# Side-chain preferences of a minibinder for a Clostridium sigma-70 region 4 protein

The surface covered by the binder runs along a helical face of the target, where aromatic and aliphatic side chains lie among charged ones, and extends onto two loops, one rich in isoleucine and one bearing lysines. The target is an RNA polymerase sigma-70 region 4 domain-containing protein from Clostridium, and its partner is a helical minibinder of 88 residues. All structures and binding effects described here are computed, not measured.

Target sequence: MNYSEVKNMLYNYKYLKIKLNDINLILNSNIDIGIDKEKLRSIKPIIENKLQIINNAIDVLDPKEKELVDYIFFNKGKNRHFAIKNNIDESTVGRRKRKIINKLTTLITQ

Starting binder: SKVIEAIVEHMYRSVKYVLNTVGEVDDNLRRFLKEILEDVAKMTKKAGGDDMGDAVQELADNMKKVPSEDVKDEVISIFERALAALRS

This is the structural model for those sequences.
Amino acid sequence: MNYSEVKNMLYNYKYLKIKLNDINLILNSNIDIGIDKEKLRSIKPIIENKLQIINNAIDVLDPKEKELVDYIFFNKGKNRHFAIKNNIDESTVGRRKRKIINKLTTLITQ
Amino acid sequence: SKVIEAIVEHMYRSVKYVLNTVGEVDDNLRRFLKEILEDVAKMTKKAGGDDMGDAVQELADNMKKVPSEDVKDEVISIFERALAALRS
């Protein structure tokens, strides 16, 4: 996984988790609910693998890095608002975002 | 059916959480919402709500065009209408 792919996965992380929970709920239903369950069975392990990879990498981050990841990537918070909350320059937020993505890319590719 | 209603209600809670916590509406959120609404449309139609299911599908099809300031209210509204139909 390259830098761009890791960045995209961080921005979609919350949605992948929700999608997986929905898939499990649908697959556990015992009646026809109008959804193609075989398609869901085929994509479930792909989503699980992506989440396992990113979860393992995120677990290595320190608490301040995790806070940035949650605010910026998972919740789509603005750099300016994070900077104000943390008493740092907005440019520092941008650098920390890139540093975190690089760190995660290195961890995932090891 | 009670099964379909329970699933749609769970999806609604998850979507509402996302809509209440995101700082901005981006293309990733719009694709996520579109996919969720397509599933809701199919389930609603399976439960006998063809007209309501068509309305849900229409919002899904138009998700990329909904103005960002309207996305939260439009999605919450369609979920509440779908659940009302499923409960009747």

Each step applies one or more swaps to the incumbent, the best binder so far.

1. K46->N replaces a lysine in binder helix 2 that lies against target D32, I33 and G34 and forms a salt bridge with D32. With this swap, predicted binding stays about where it was, and the incumbent stands. The asparagine keeps the I33 and G34 contacts but loses D32, suggesting that the bridge contributes little.

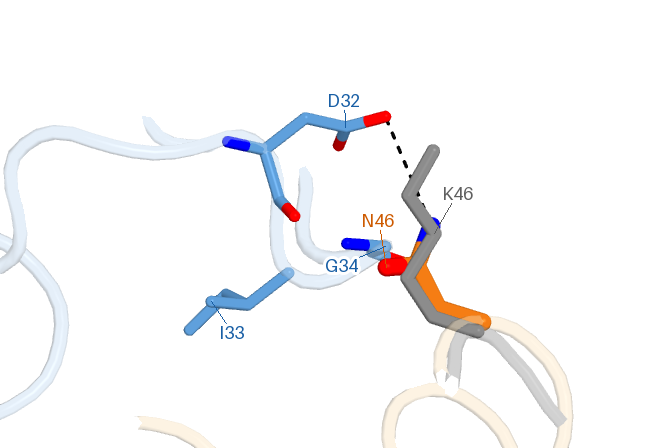
K46->N beside target D32, I33 and G34, with the old side chain gray, the new one orange and target residues blue. In every panel, a dashed line is a polar contact in that particular model; some don't hold up in repeat predictions, and the text doesn't count them.

2. E24->A alters a binder loop residue that grazes target K76, while K46->T replaces the partner of target D32. Seemingly, the variant's computed affinity is about the same as the incumbent's, and neither swap is kept. A24 still grazes K76, T46 touches target I33 and G34, and binder V22 gains contact with K76. Both charges appear dispensable.

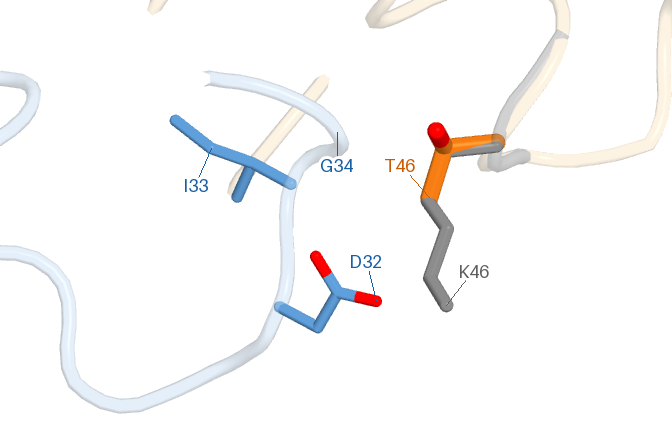
K46->T with target D32, I33 and G34.

3. K46->Y puts an aromatic ring where the lysine meets target D32, I33 and G34. If it goes ahead, the incumbent is expected to be roughly matched, so lysine stays. The tyrosine touches all three and hydrogen-bonds to D32, perhaps an even trade for the salt bridge. Elsewhere, binder H10 gains a hydrogen bond to target N21, and binder I7 leaves target L25.

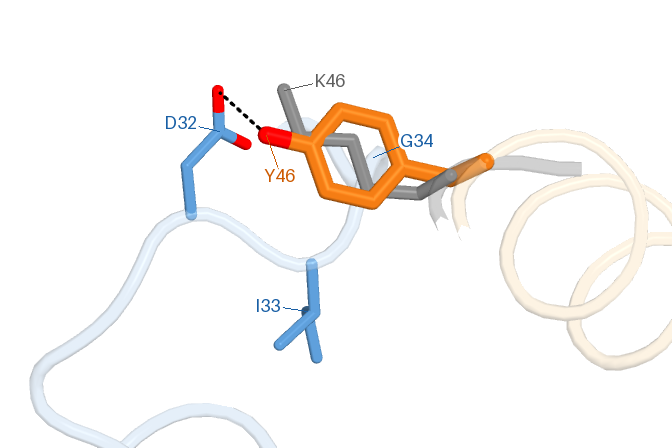
K46->Y with target D32, I33 and G34.

4. I7->V shortens a helix 1 side chain resting on target L25. When it comes to this swap, modelled binding is essentially unchanged, and isoleucine is retained. Valine still reaches L25, so the missing carbon probably matters little. Binder V22 again picks up target K76.

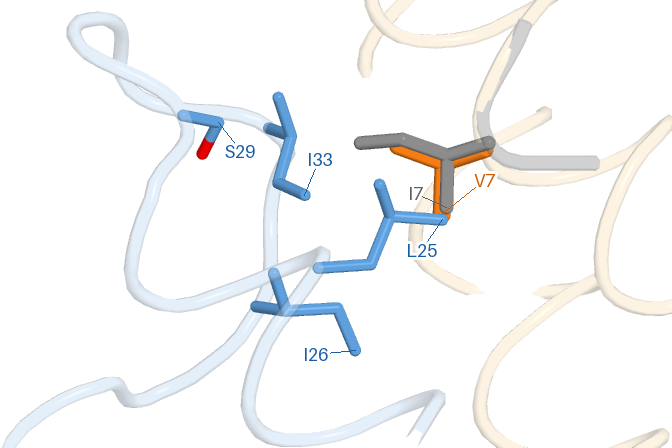
I7->V among target L25, I26, S29 and I33.

5. G49->V adds a side chain at a binder loop position with no persistent target contact. The variant's predicted affinity seems level with the incumbent's, and glycine stays. Valine finds no lasting partner either, which probably explains the indifference.

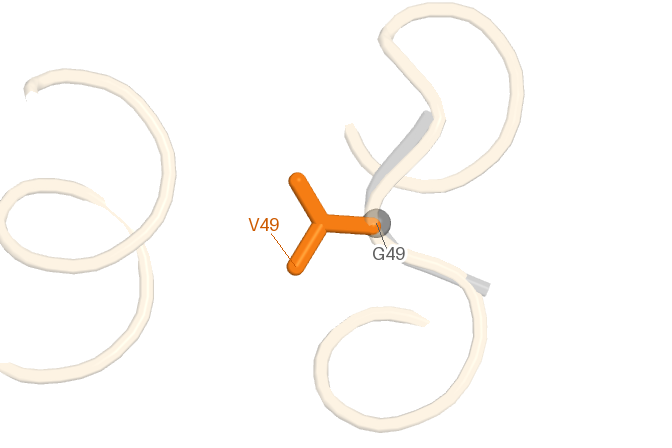
G49->V, with no target residue near enough to draw.

6. I7->T and Y17->A change the helix 1 residues that touch target L25 and K14, respectively. If both go ahead, the incumbent is predicted to be the better binder, so they are dropped. T7 still meets L25, but A17 has no stable contact. Losing the ring against K14, or placing a hydroxyl beside leucine, could be responsible; the pair does not separate these effects.

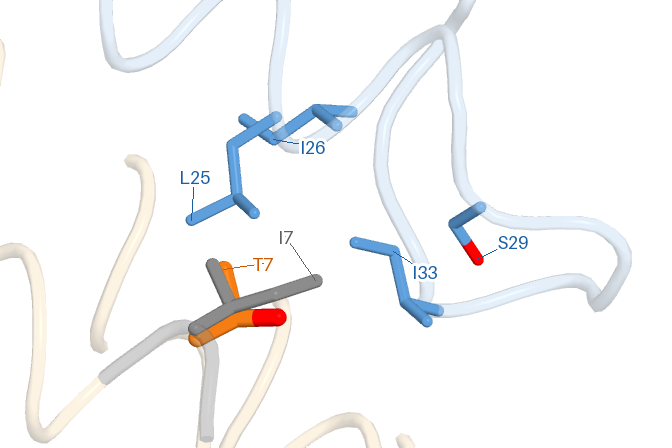
I7->T among target L25, I26, S29 and I33.

7. Y17->W enlarges the ring lying against target K14. Here computed binding remains much as it was, and tyrosine is kept. Tryptophan touches target K14 and I18, while binder I7 loses target L25. Either ring can apparently cover the lysine's aliphatic stem, with no net reward for extra size.

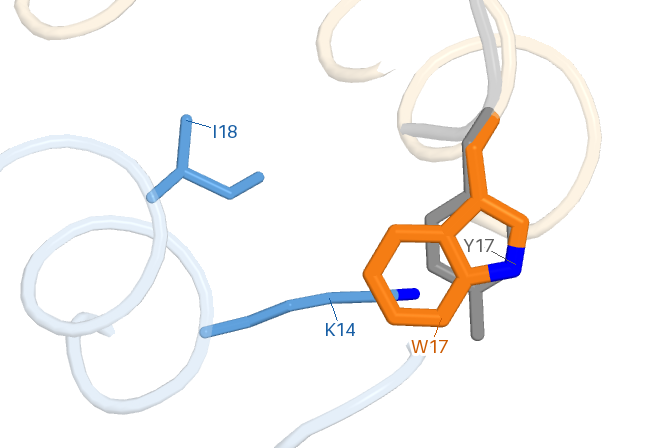
Y17->W with target K14 and I18.

8. M11->N replaces a helix 1 methionine lying against target D22, and E24->D shortens the loop residue skimming target K76. Seemingly, predicted affinity is lower than the incumbent's, and both are discarded. N11 hydrogen-bonds to D22, D24 brushes target K78, and the binder shifts. Its V3 moves from target I31 to S29, its I7 meets D22, its H10 trades target L25 for a hydrogen bond to N21, and its T21 loses a hydrogen bond to target K14. The new arrangement may not repay the lost contacts, though neither swap can be blamed alone.

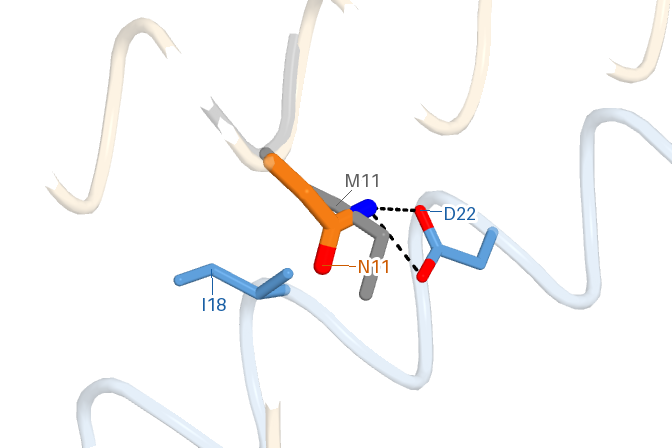
M11->N with target I18 and D22, the old binder laid onto the new pose.

9. E24->L makes the loop position at the fringe of target K76 hydrophobic. Should it go ahead, the incumbent is expected to be about equalled, so glutamate remains. Leucine also only brushes K76, probably too lightly to matter. Binder V18 gains target Y15, while binder I7 loses target L25.

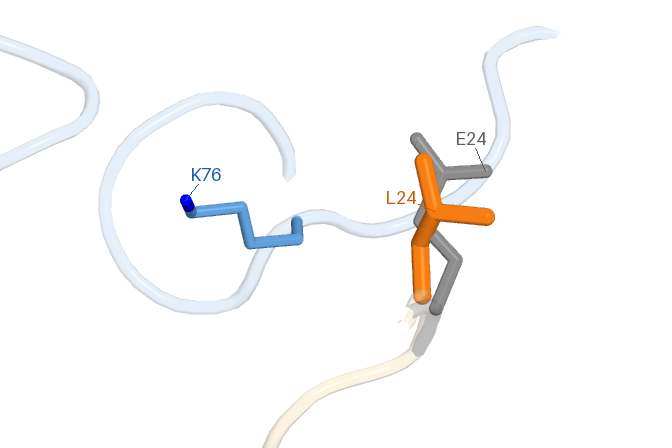
E24->L with target K76.

10. G23->L replaces a loop glycine whose backbone hydrogen-bonds to that of target N75, and N28->H changes a helix 2 residue touching target N12. Now, with this pair, predicted binding gets better, and the variant becomes the incumbent. L23 preserves the backbone bond and nestles against target Y71 and G77. H28 contacts target Y11 and N12, hydrogen-bonding to the latter. Binder V18, V22 and E24 gain target Y15, K76 and K78, respectively, while binder I7 loses target L25. Broader coverage around the tyrosines plausibly explains the gain, but each swap's share is unknown.

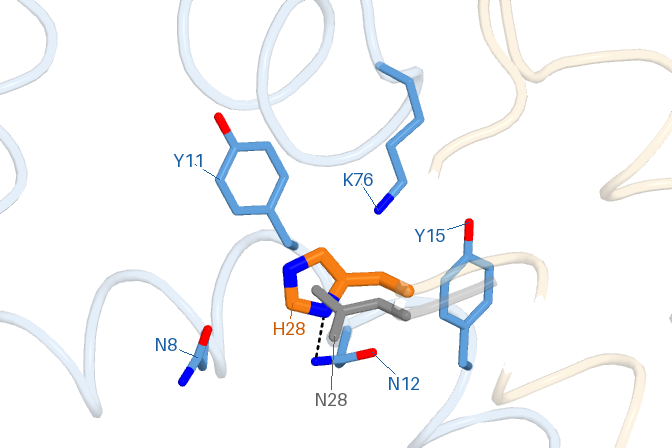
N28->H with target N8, Y11, N12, Y15 and K76.

11. D39->R reverses the charge of a helix 2 residue beside target I35. The variant's modelled affinity appears similar to the new incumbent's, so aspartate stays. Arginine keeps the I35 contact, and binder I7 regains target L25. A nonpolar partner presumably has little preference between charges.

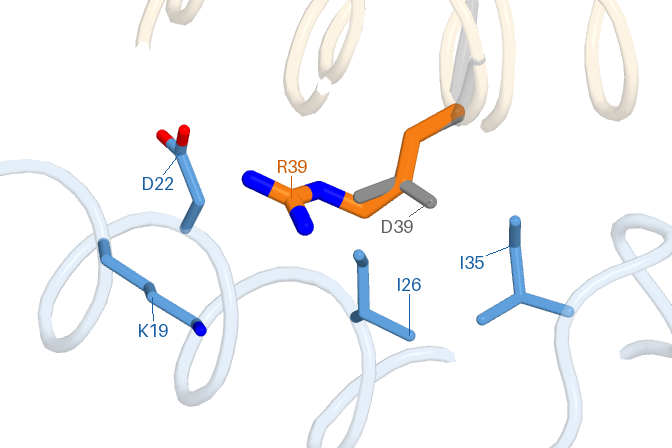
D39->R with target K19, D22, I26 and I35.

12. A55->E adds a charge in helix 3, where alanine has no sustained target contact. If it goes ahead, the prediction is a near tie, and the incumbent holds. Glutamate likewise does not engage the target, the likely reason for the tie. Binder I7 loses a contact with target I26 at no evident cost.

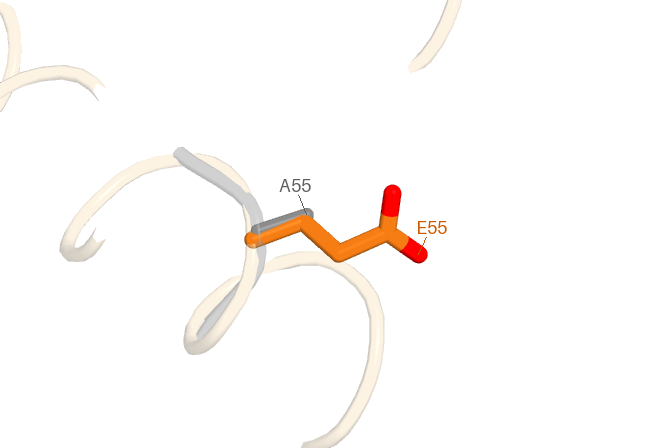
A55->E, with no target residue near enough to draw.

13. V22->E puts an acid in place of the loop valine leaning on target K76. When it comes to this swap, computed binding improves, and it is carried forward alongside L23 and H28. E22 forms salt bridges with target K14 and K76, hydrogen-bonds to target Y15, and fits against Y15, N75 and K76. The carboxylate seems well suited to this site, linking positive charges from the target's helix and loop as valine cannot.

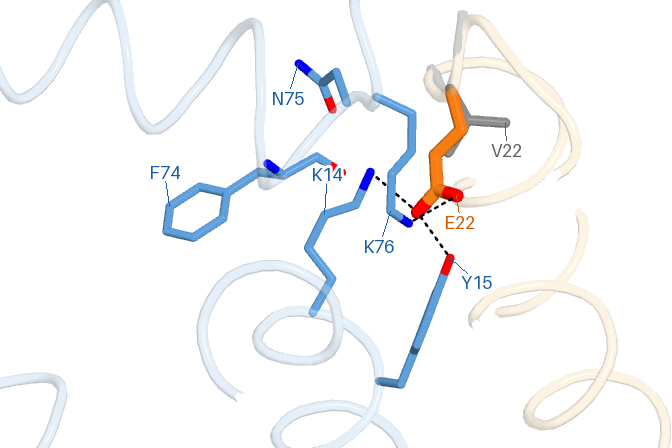
V22->E with target K14, Y15, F74, N75 and K76.

14. E22->W replaces the glutamate bridging target K14 and K76, and M43->I changes a helix 2 residue against target I33 and I35. Seemingly, predicted affinity is far lower than the incumbent's, and neither is adopted. W22 touches target Y15 and K76 without the salt bridges or hydrogen bond, while I43 keeps both partners. Binder I4 gains target I31, binder I7 moves from target I26 to I33, and binder M11 and T21 lose target D22 and K14, respectively. The missing carboxylate is a plausible cause, although M43->I may contribute.

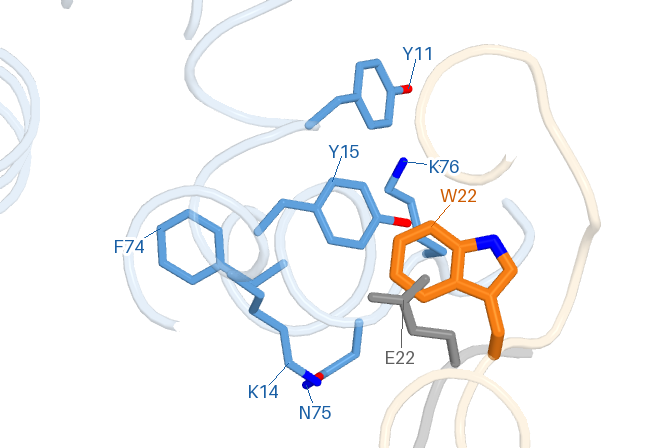
E22->W with target Y11, K14, Y15, F74, N75 and K76.

15. E22->Y exchanges the same lysine-bridging glutamate, this time alone. If it goes ahead, the incumbent is predicted to be by far the better binder, so E22 stays. Tyrosine contacts target Y15, N75 and K76 and hydrogen-bonds to the backbone of target F74. At target K14, binder Y17 trades packing for a hydrogen bond and binder T21 loses its own; binder L23 also leaves target Y71. Since valine and tyrosine both trail glutamate, charge probably matters more here than bulk.

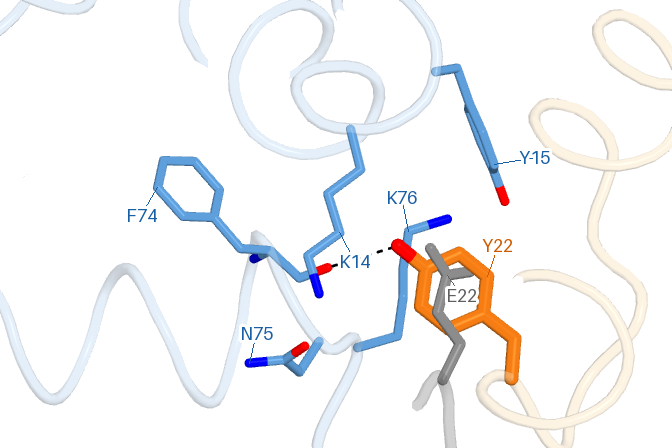
E22->Y with target K14, Y15, F74, N75 and K76.

16. M11->R places a positive charge where methionine meets target D22, and F32->Q removes a helix 2 ring seated on target Y15 and I18. With these swaps, predicted binding gets far worse, and the incumbent is retained. The variant cannot be placed reliably on the target, so no contacts explain the result. Loss of hydrophobic surface at either position is a possible cause.

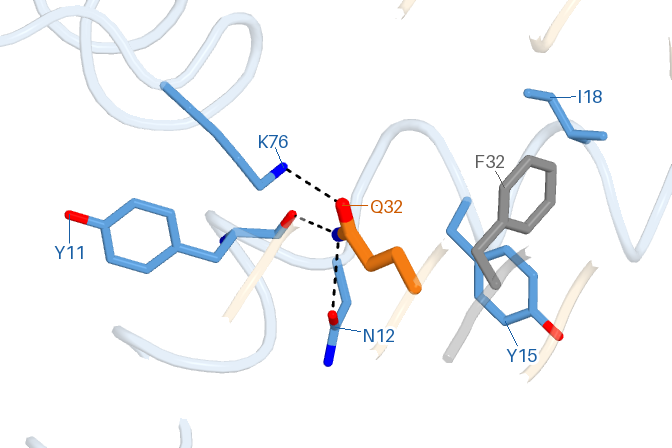
F32->Q with target Y11, N12, Y15, I18 and K76.

The best design overall emerges from step 13. It carries V22->E, G23->L and N28->H, has a confidently modelled interface, and is predicted to bind far better than the starting design.

Final binder: SKVIEAIVEHMYRSVKYVLNTELEVDDHLRRFLKEILEDVAKMTKKAGGDDMGDAVQELADNMKKVPSEDVKDEVISIFERALAALRS

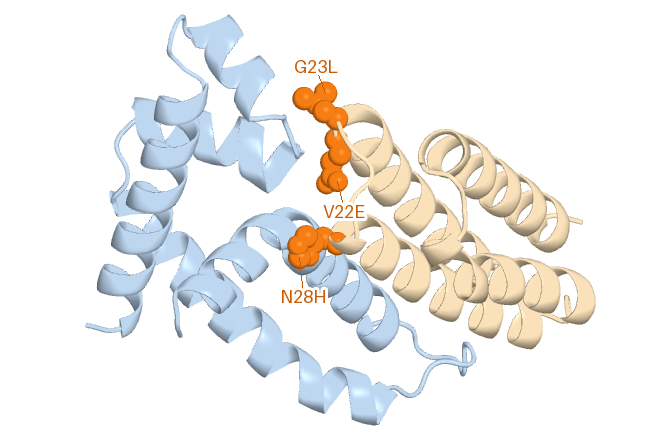
The whole final complex, with the target pale blue, the binder pale orange and side chains that differ from the start as orange spheres.

The predictions most clearly favor glutamate at binder position 22, where it engages target K14, Y15 and K76. They also favor leucine at 23 and histidine at 28, tested only together, which reach target Y71 and Y11. Along the helices, they support keeping methionine at 11, an aromatic ring at 17 and phenylalanine at 32, although the evidence for each loss comes from paired swaps. In the final model, the binder's nonpolar V3, I4, I7 and M43 cover the target's isoleucine-rich patch, while its acidic E24, D26 and E35 pair with target K78, K76 and K19.

Binder positions 24, 39, 46, 49 and 55 each accept at least one substitution with little predicted effect. The changes to avoid are a neutral aromatic residue at 22 and combinations that replace the helices' large nonpolar contact residues with small, polar or charged ones.